Redesigning a minibinder against a UPF0235 protein

The target is the UPF0235 protein XU13_C0005G0058 from unclassified Candidatus Rokubacteria, possibly just one domain of it.

Target sequence: MRGASRADSALLRVRVQPRAGSDEVVGWDGATLRVRVHAAPVDGEANQALLALLARAFRVPRSAVTLVRGSHARHKLVRVEGCSLQTLEARIKAGLL

The site lies mostly on strands, where Leu11, Val68 and Leu77 offer nonpolar surface among Arg13, Arg69 and Arg79. An 89-residue minibinder meets it with helices 3 and 4.

Starting binder: MPRSLSEFKEEFKRILREAPNFEEFDRIFDELLDSSPLEDVEKLLEEVLSYYQRHLKPEGTPEQNKKIEDVLEYQFDRIDELEEEERRR

All structures and binding effects here are computed estimates that only experiments could confirm. Each variant is compared with the working design, the best so far.

1. What does K66R+E73A do in helix 4? Predicted affinity rises, and this becomes the working design. Lys66 had no steady contact, whereas Arg66 forms a salt bridge with target Glu81 and lies against Arg79 despite their like charges. Glu73 touched target Val68 and Leu77 and paired with Arg79; little Ala73 rests on Arg69 instead. The new charge pair may help, but the binder also shifts, so the credit is unclear.

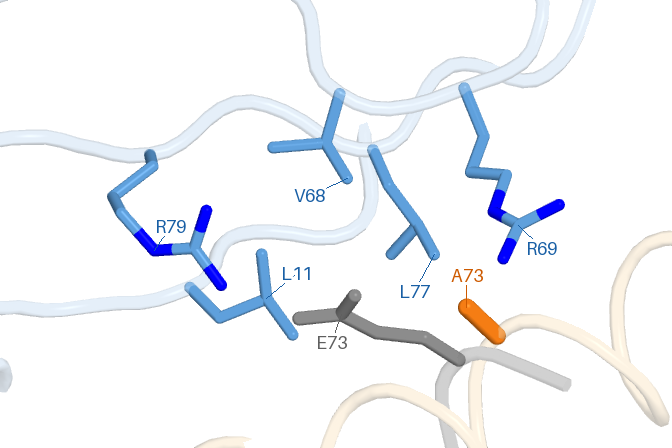
E73A near target Leu11, Val68, Arg69, Leu77 and Arg79, with the old side chain gray, the new one orange and target residues blue. The close-ups each come from a single predicted structure, whose polar contacts are dashed; the discussion ignores those that don't recur across predictions.

2. How does R54E+D77N+D80E fare across both helices? Predicted affinity falls sharply, and no reliable pose emerges. The binder's Arg54, Asp77 and Asp80 formed salt bridges with target Glu89, Arg69 and Arg13, respectively. Reversing the first charge, removing the second and extending the third could each disturb a pairing.

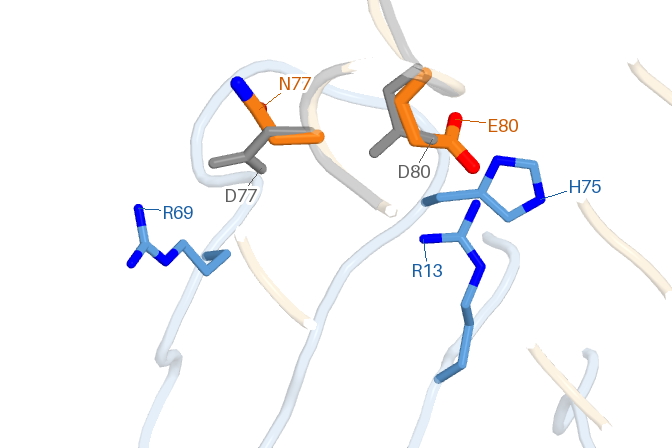
D80E and D77N laid onto the earlier pose, near target Arg13, Arg69 and His75.

3. What about tyrosines in helices 3 and 4, with E46Y+E83Y? The result is a large fall in predicted affinity. Glu46 hydrogen-bonded to target Thr32 and Glu83 to His75, but the variant cannot be placed with confidence. Bulky rings may fit poorly at one or both positions.

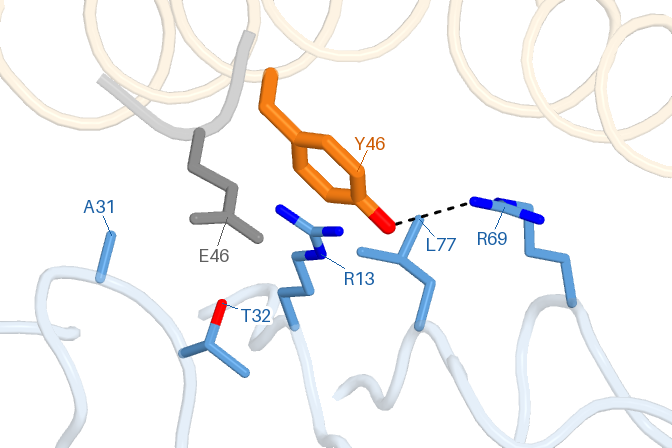
E46Y with target Arg13, Ala31, Thr32, Arg69 and Leu77.

4. What happens with A73Q+E83N in helix 4? Predicted affinity falls steeply, leaving the binding arrangement uncertain. Glutamine may crowd the spot where Ala73 met target Arg69, while asparagine may be too short to keep Glu83's bond to His75.

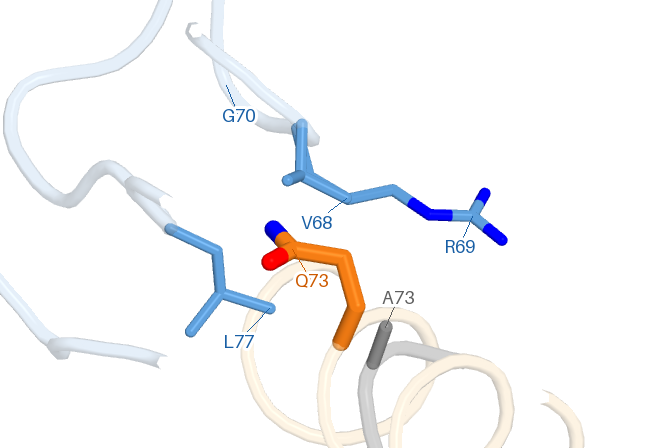
A73Q laid onto the earlier pose, near target Val68, Arg69, Gly70 and Leu77.

5. And R66Y+E83Q, in the same helix? Predicted affinity falls. Tyr66 still leans on target Arg79 but cannot replace the salt bridge to Glu81, and Gln83 only grazes His75. The binder's Lys57 also loses its hydrogen bond to the backbone of target Ser9. These polar losses plausibly add up.

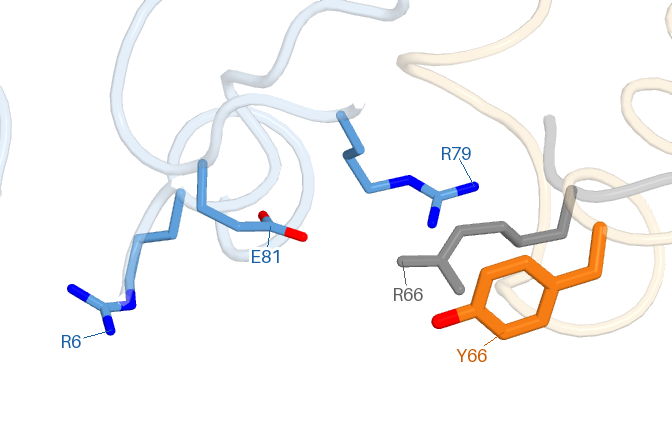
R66Y with target Arg6, Arg79 and Glu81.

6. Where does R54Q+F76L lead? Predicted affinity falls a long way, with no dependable pose. Neutral glutamine in helix 3 gives up Arg54's salt bridge to target Glu89. In helix 4, leucine offers less surface than the Phe76 ring that lay against target Arg13 and Leu77. Either loss could matter.

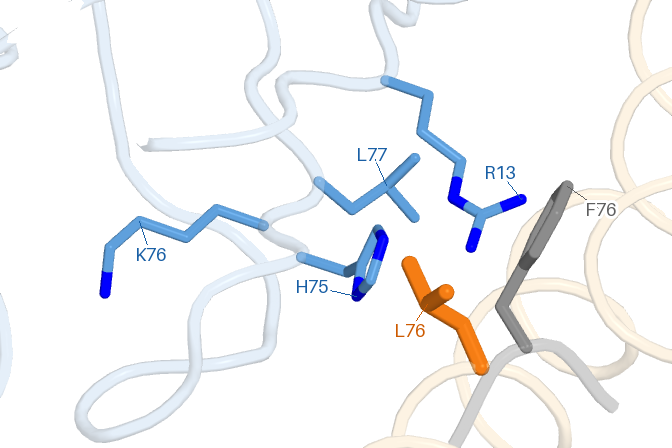
F76L with target Arg13, His75, Lys76 and Leu77.

7. How does E46F+R66E compare? There is a steep fall in predicted affinity, and the binder's placement is unresolved. Phenylalanine cannot make Glu46's hydrogen bond to target Thr32. Glutamate at binder position 66 might attract target Arg79, but would probably repel Glu81, the arginine's former partner.

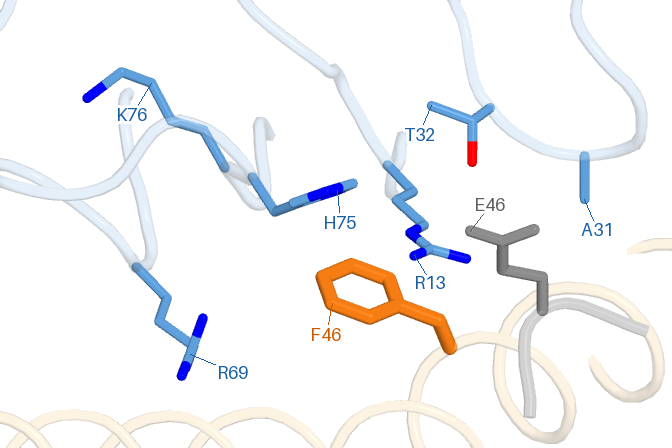
E46F with target Arg13, Ala31, Thr32, Arg69, His75 and Lys76.

8. What comes of R54Q+A73L+D77E? Predicted affinity falls heavily, and no convincing complex forms in the model. Besides removing the charge that paired with target Glu89, the variant enlarges two helix 4 residues that rested on target Arg69. Space there may be tight, although three simultaneous mutations obscure the cause.

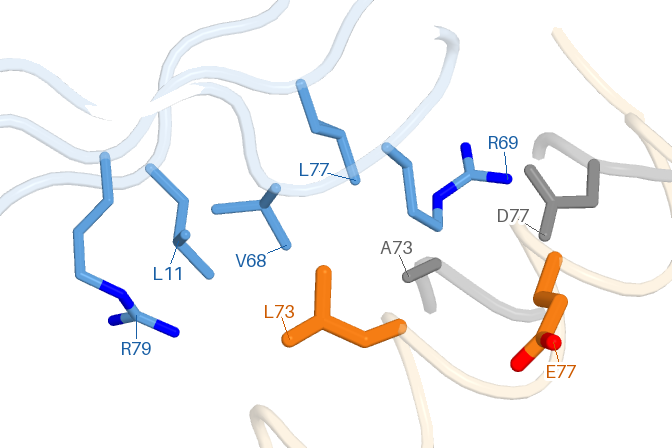
A73L and D77E with target Leu11, Val68, Arg69, Leu77 and Arg79.

9. What is the effect of E69K+F76L in helix 4? Again predicted affinity falls sharply, without a trustworthy pose. The binder's Glu69 touched target Leu11 and paired with Arg79, which lysine would be expected to repel. Shrinking Phe76 may compound the problem.

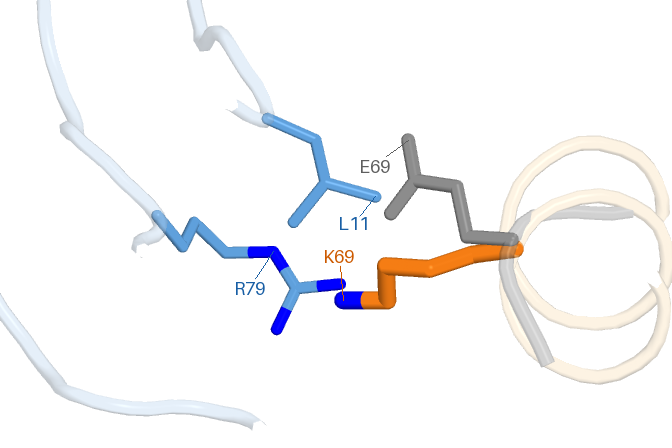
E69K laid onto the earlier pose, near target Leu11 and Arg79.

10. What if each helix gains a lysine, through Q53K+E83K? Predicted affinity falls far, and the docking is uncertain. Gln53 hydrogen-bonded to the backbone of target Leu11 and touched Leu11 and Leu85, a greasy setting for a charge. Lys83 would replace Glu83's bond to His75 with a positive charge near an arginine-rich surface.

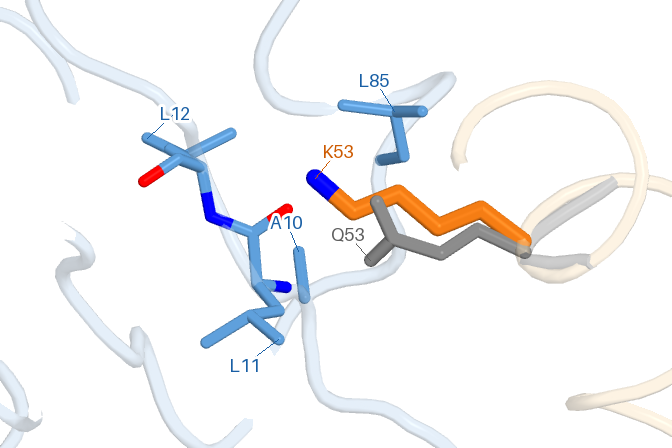
Q53K laid onto the earlier pose, near target Ala10, Leu11, Leu12 and Leu85.

11. How does helix 3 respond to E46L+K57I? The variant shows a large fall in predicted affinity and no clear pose. Nonpolar side chains cannot supply Glu46's hydrogen bond to target Thr32 or Lys57's bonds to Ser9, though this pair cannot reveal whether either loss is responsible.

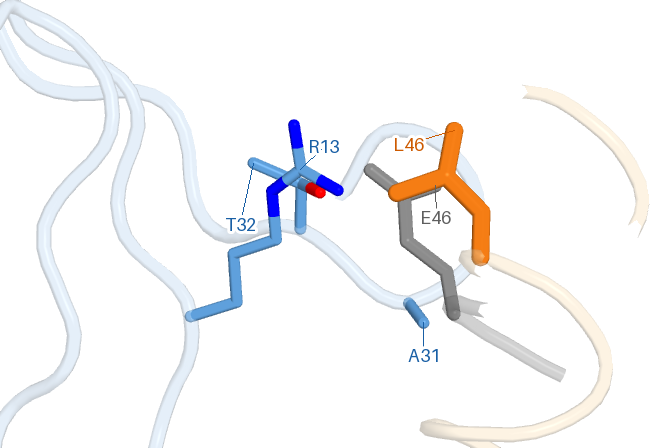
E46L with target Arg13, Ala31 and Thr32.

12. What does Q53N+K57I+Q75N bring? Predicted affinity rises sharply, giving a new working design. In helix 3, the shorter Asn53 keeps the bond to target Leu11's backbone and the contact with Leu85, while Ile57 trades hydrogen bonds for packing against Ser9 and Ala10. Position 75, in helix 4, makes no steady contact before or after. The binder's Tyr52 now reaches target Leu11, and its Glu42 and Glu69 settle against Arg13 and Arg79, though Glu42 loses a bond to His75. Closer packing may explain the gain, but no mutation is isolated.

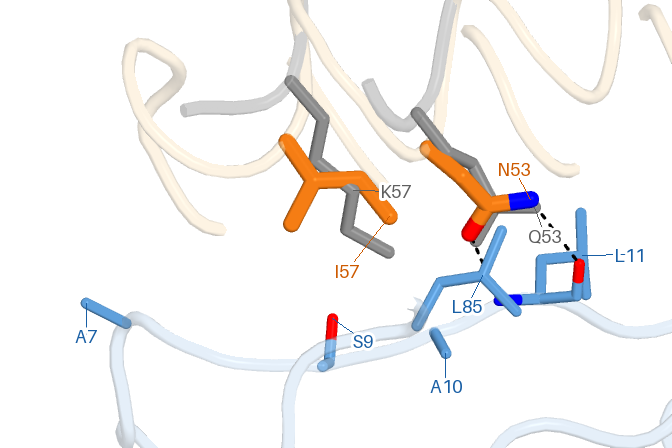
Q53N and K57I with target Ala7, Ser9, Ala10, Leu11 and Leu85.

13. What follows from F76I+E83T in helix 4? Predicted affinity falls. Ile76 keeps contact with target Leu77 but loses Arg13, and Thr83 gives up what was by now only a faint touch on His75. The missing ring seems the likelier cause, since aromatic faces pack well against arginine, and both F76L variants also fell.

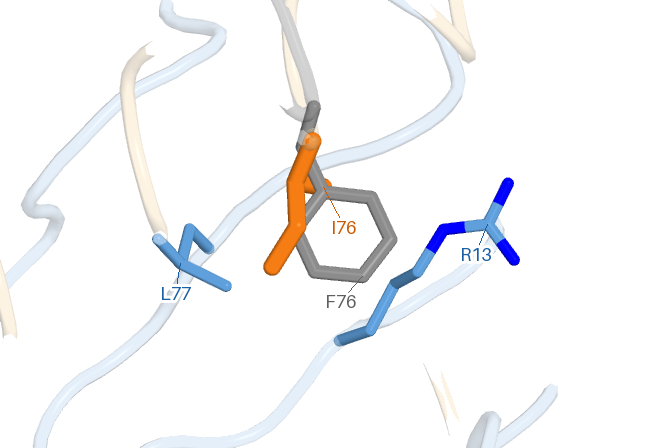
F76I with target Arg13 and Leu77.

14. How about E46V+D80W, one in each helix? The fall in predicted affinity is large. Val46 touches target Arg13 but loses Glu46's salt bridge to it and hydrogen bond to Thr32. Trp80 spreads over target Arg69, Gly70, His75, Lys76 and Leu77, yet gives up Asp80's salt bridge to Arg13. The added surface apparently cannot offset removing both acids from that arginine.

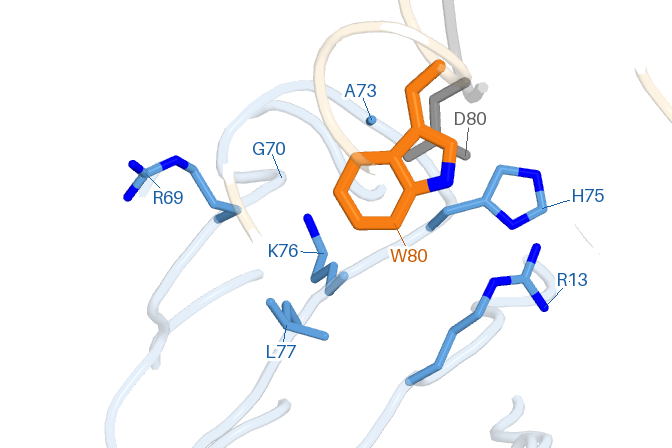
D80W with target Arg13, Arg69, Gly70, Ala73, His75, Lys76 and Leu77.

15. What does L49M+N53L do in helix 3? Predicted affinity falls steeply, and the model finds no secure placement. Leu49 packed against target Leu11, which flexible methionine may cover less snugly. Leucine at binder position 53 cannot make the backbone hydrogen bond that both glutamine and asparagine provided.

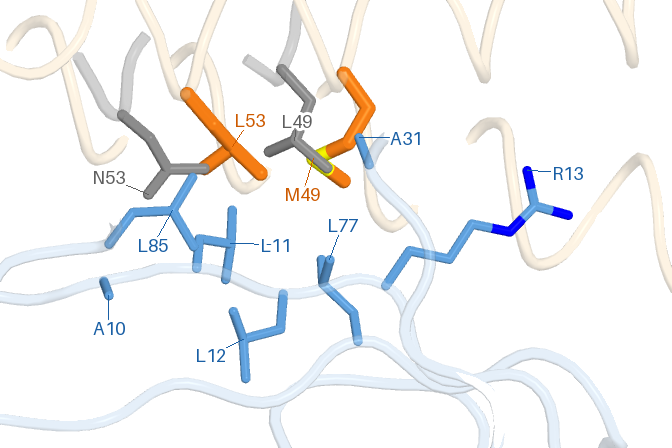
N53L and L49M with target Ala10, Leu11, Leu12, Arg13, Ala31, Leu77 and Leu85.

16. And E46L+L72F? Predicted affinity rises, and both mutations join the working design. In helix 3, Leu46 exchanges Glu46's polar bonds for packing on target Arg13 and Ala31, while the binder's Glu42 stops packing on Arg13. In helix 4, Phe72 rests against target Leu11, which Leu72 only brushed, plausibly filling a gap. E46L and K57I fell together in variant 11 but now coexist, so their effects evidently depend on the surrounding sequence.

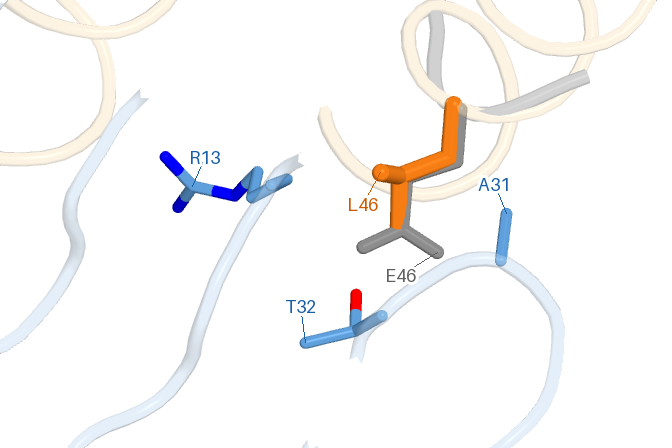
E46L with target Arg13, Ala31 and Thr32.

17. What happens with G60L+Y74R? Predicted affinity is essentially unchanged, and the working design stays. Leu60, in a binder loop, skims target Arg6 where glycine had no steady contact. The binder's Arg74, in helix 4, grazes target Arg69 just as tyrosine did. Both positions seem too peripheral to matter much.

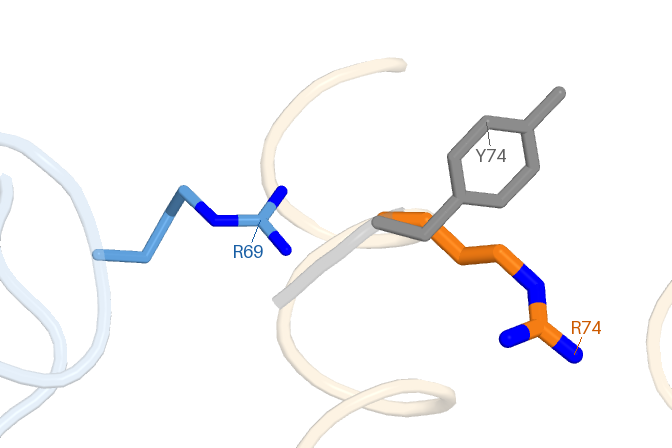
Y74R with target Arg69.

The best design overall is variant 16, carrying E46L+Q53N+K57I+K66R+L72F+E73A+Q75N. Its interface is confidently modelled, and its predicted affinity is far above that of the starting binder.

Final binder: MPRSLSEFKEEFKRILREAPNFEEFDRIFDELLDSSPLEDVEKLLLEVLSYYNRHLIPEGTPEQNRKIEDVFAYNFDRIDELEEEERRR

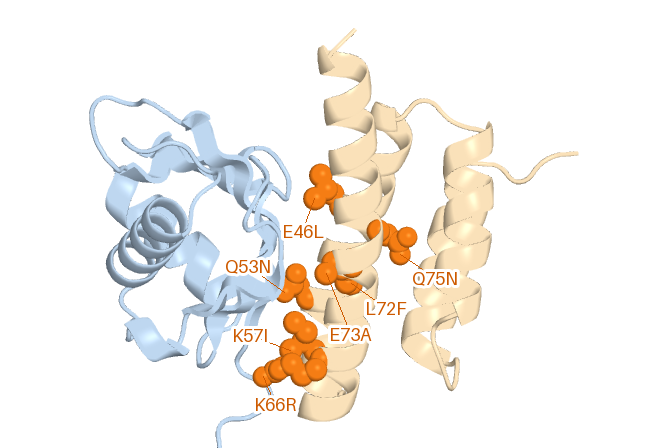
The final complex, with the target pale blue, the binder pale orange and side chains that differ from the start as orange spheres.

What does this target want from a binder? The predictions favor nonpolar cover for target Leu11 from Leu49, Tyr52 and Phe72, flanked by Leu46 against target Arg13 and Ala31 and Ile57 against Ser9 and Ala10. They favor an amide at binder position 53 to bond with the target backbone, an aromatic ring at 76 against target Arg13 and Leu77, and a small residue at 73.

Around this packing, the favored charges are complementary: binder Glu42 and Asp80 for target Arg13, Glu69 for Arg79, Asp77 for Arg69, and Arg66 for Glu81. The predictions argue against reversing these charges, shrinking Phe76, placing aromatics at binder position 46 or trading Asp80 for bulk. Since every variant combines mutations, these preferences remain inferences about individual positions.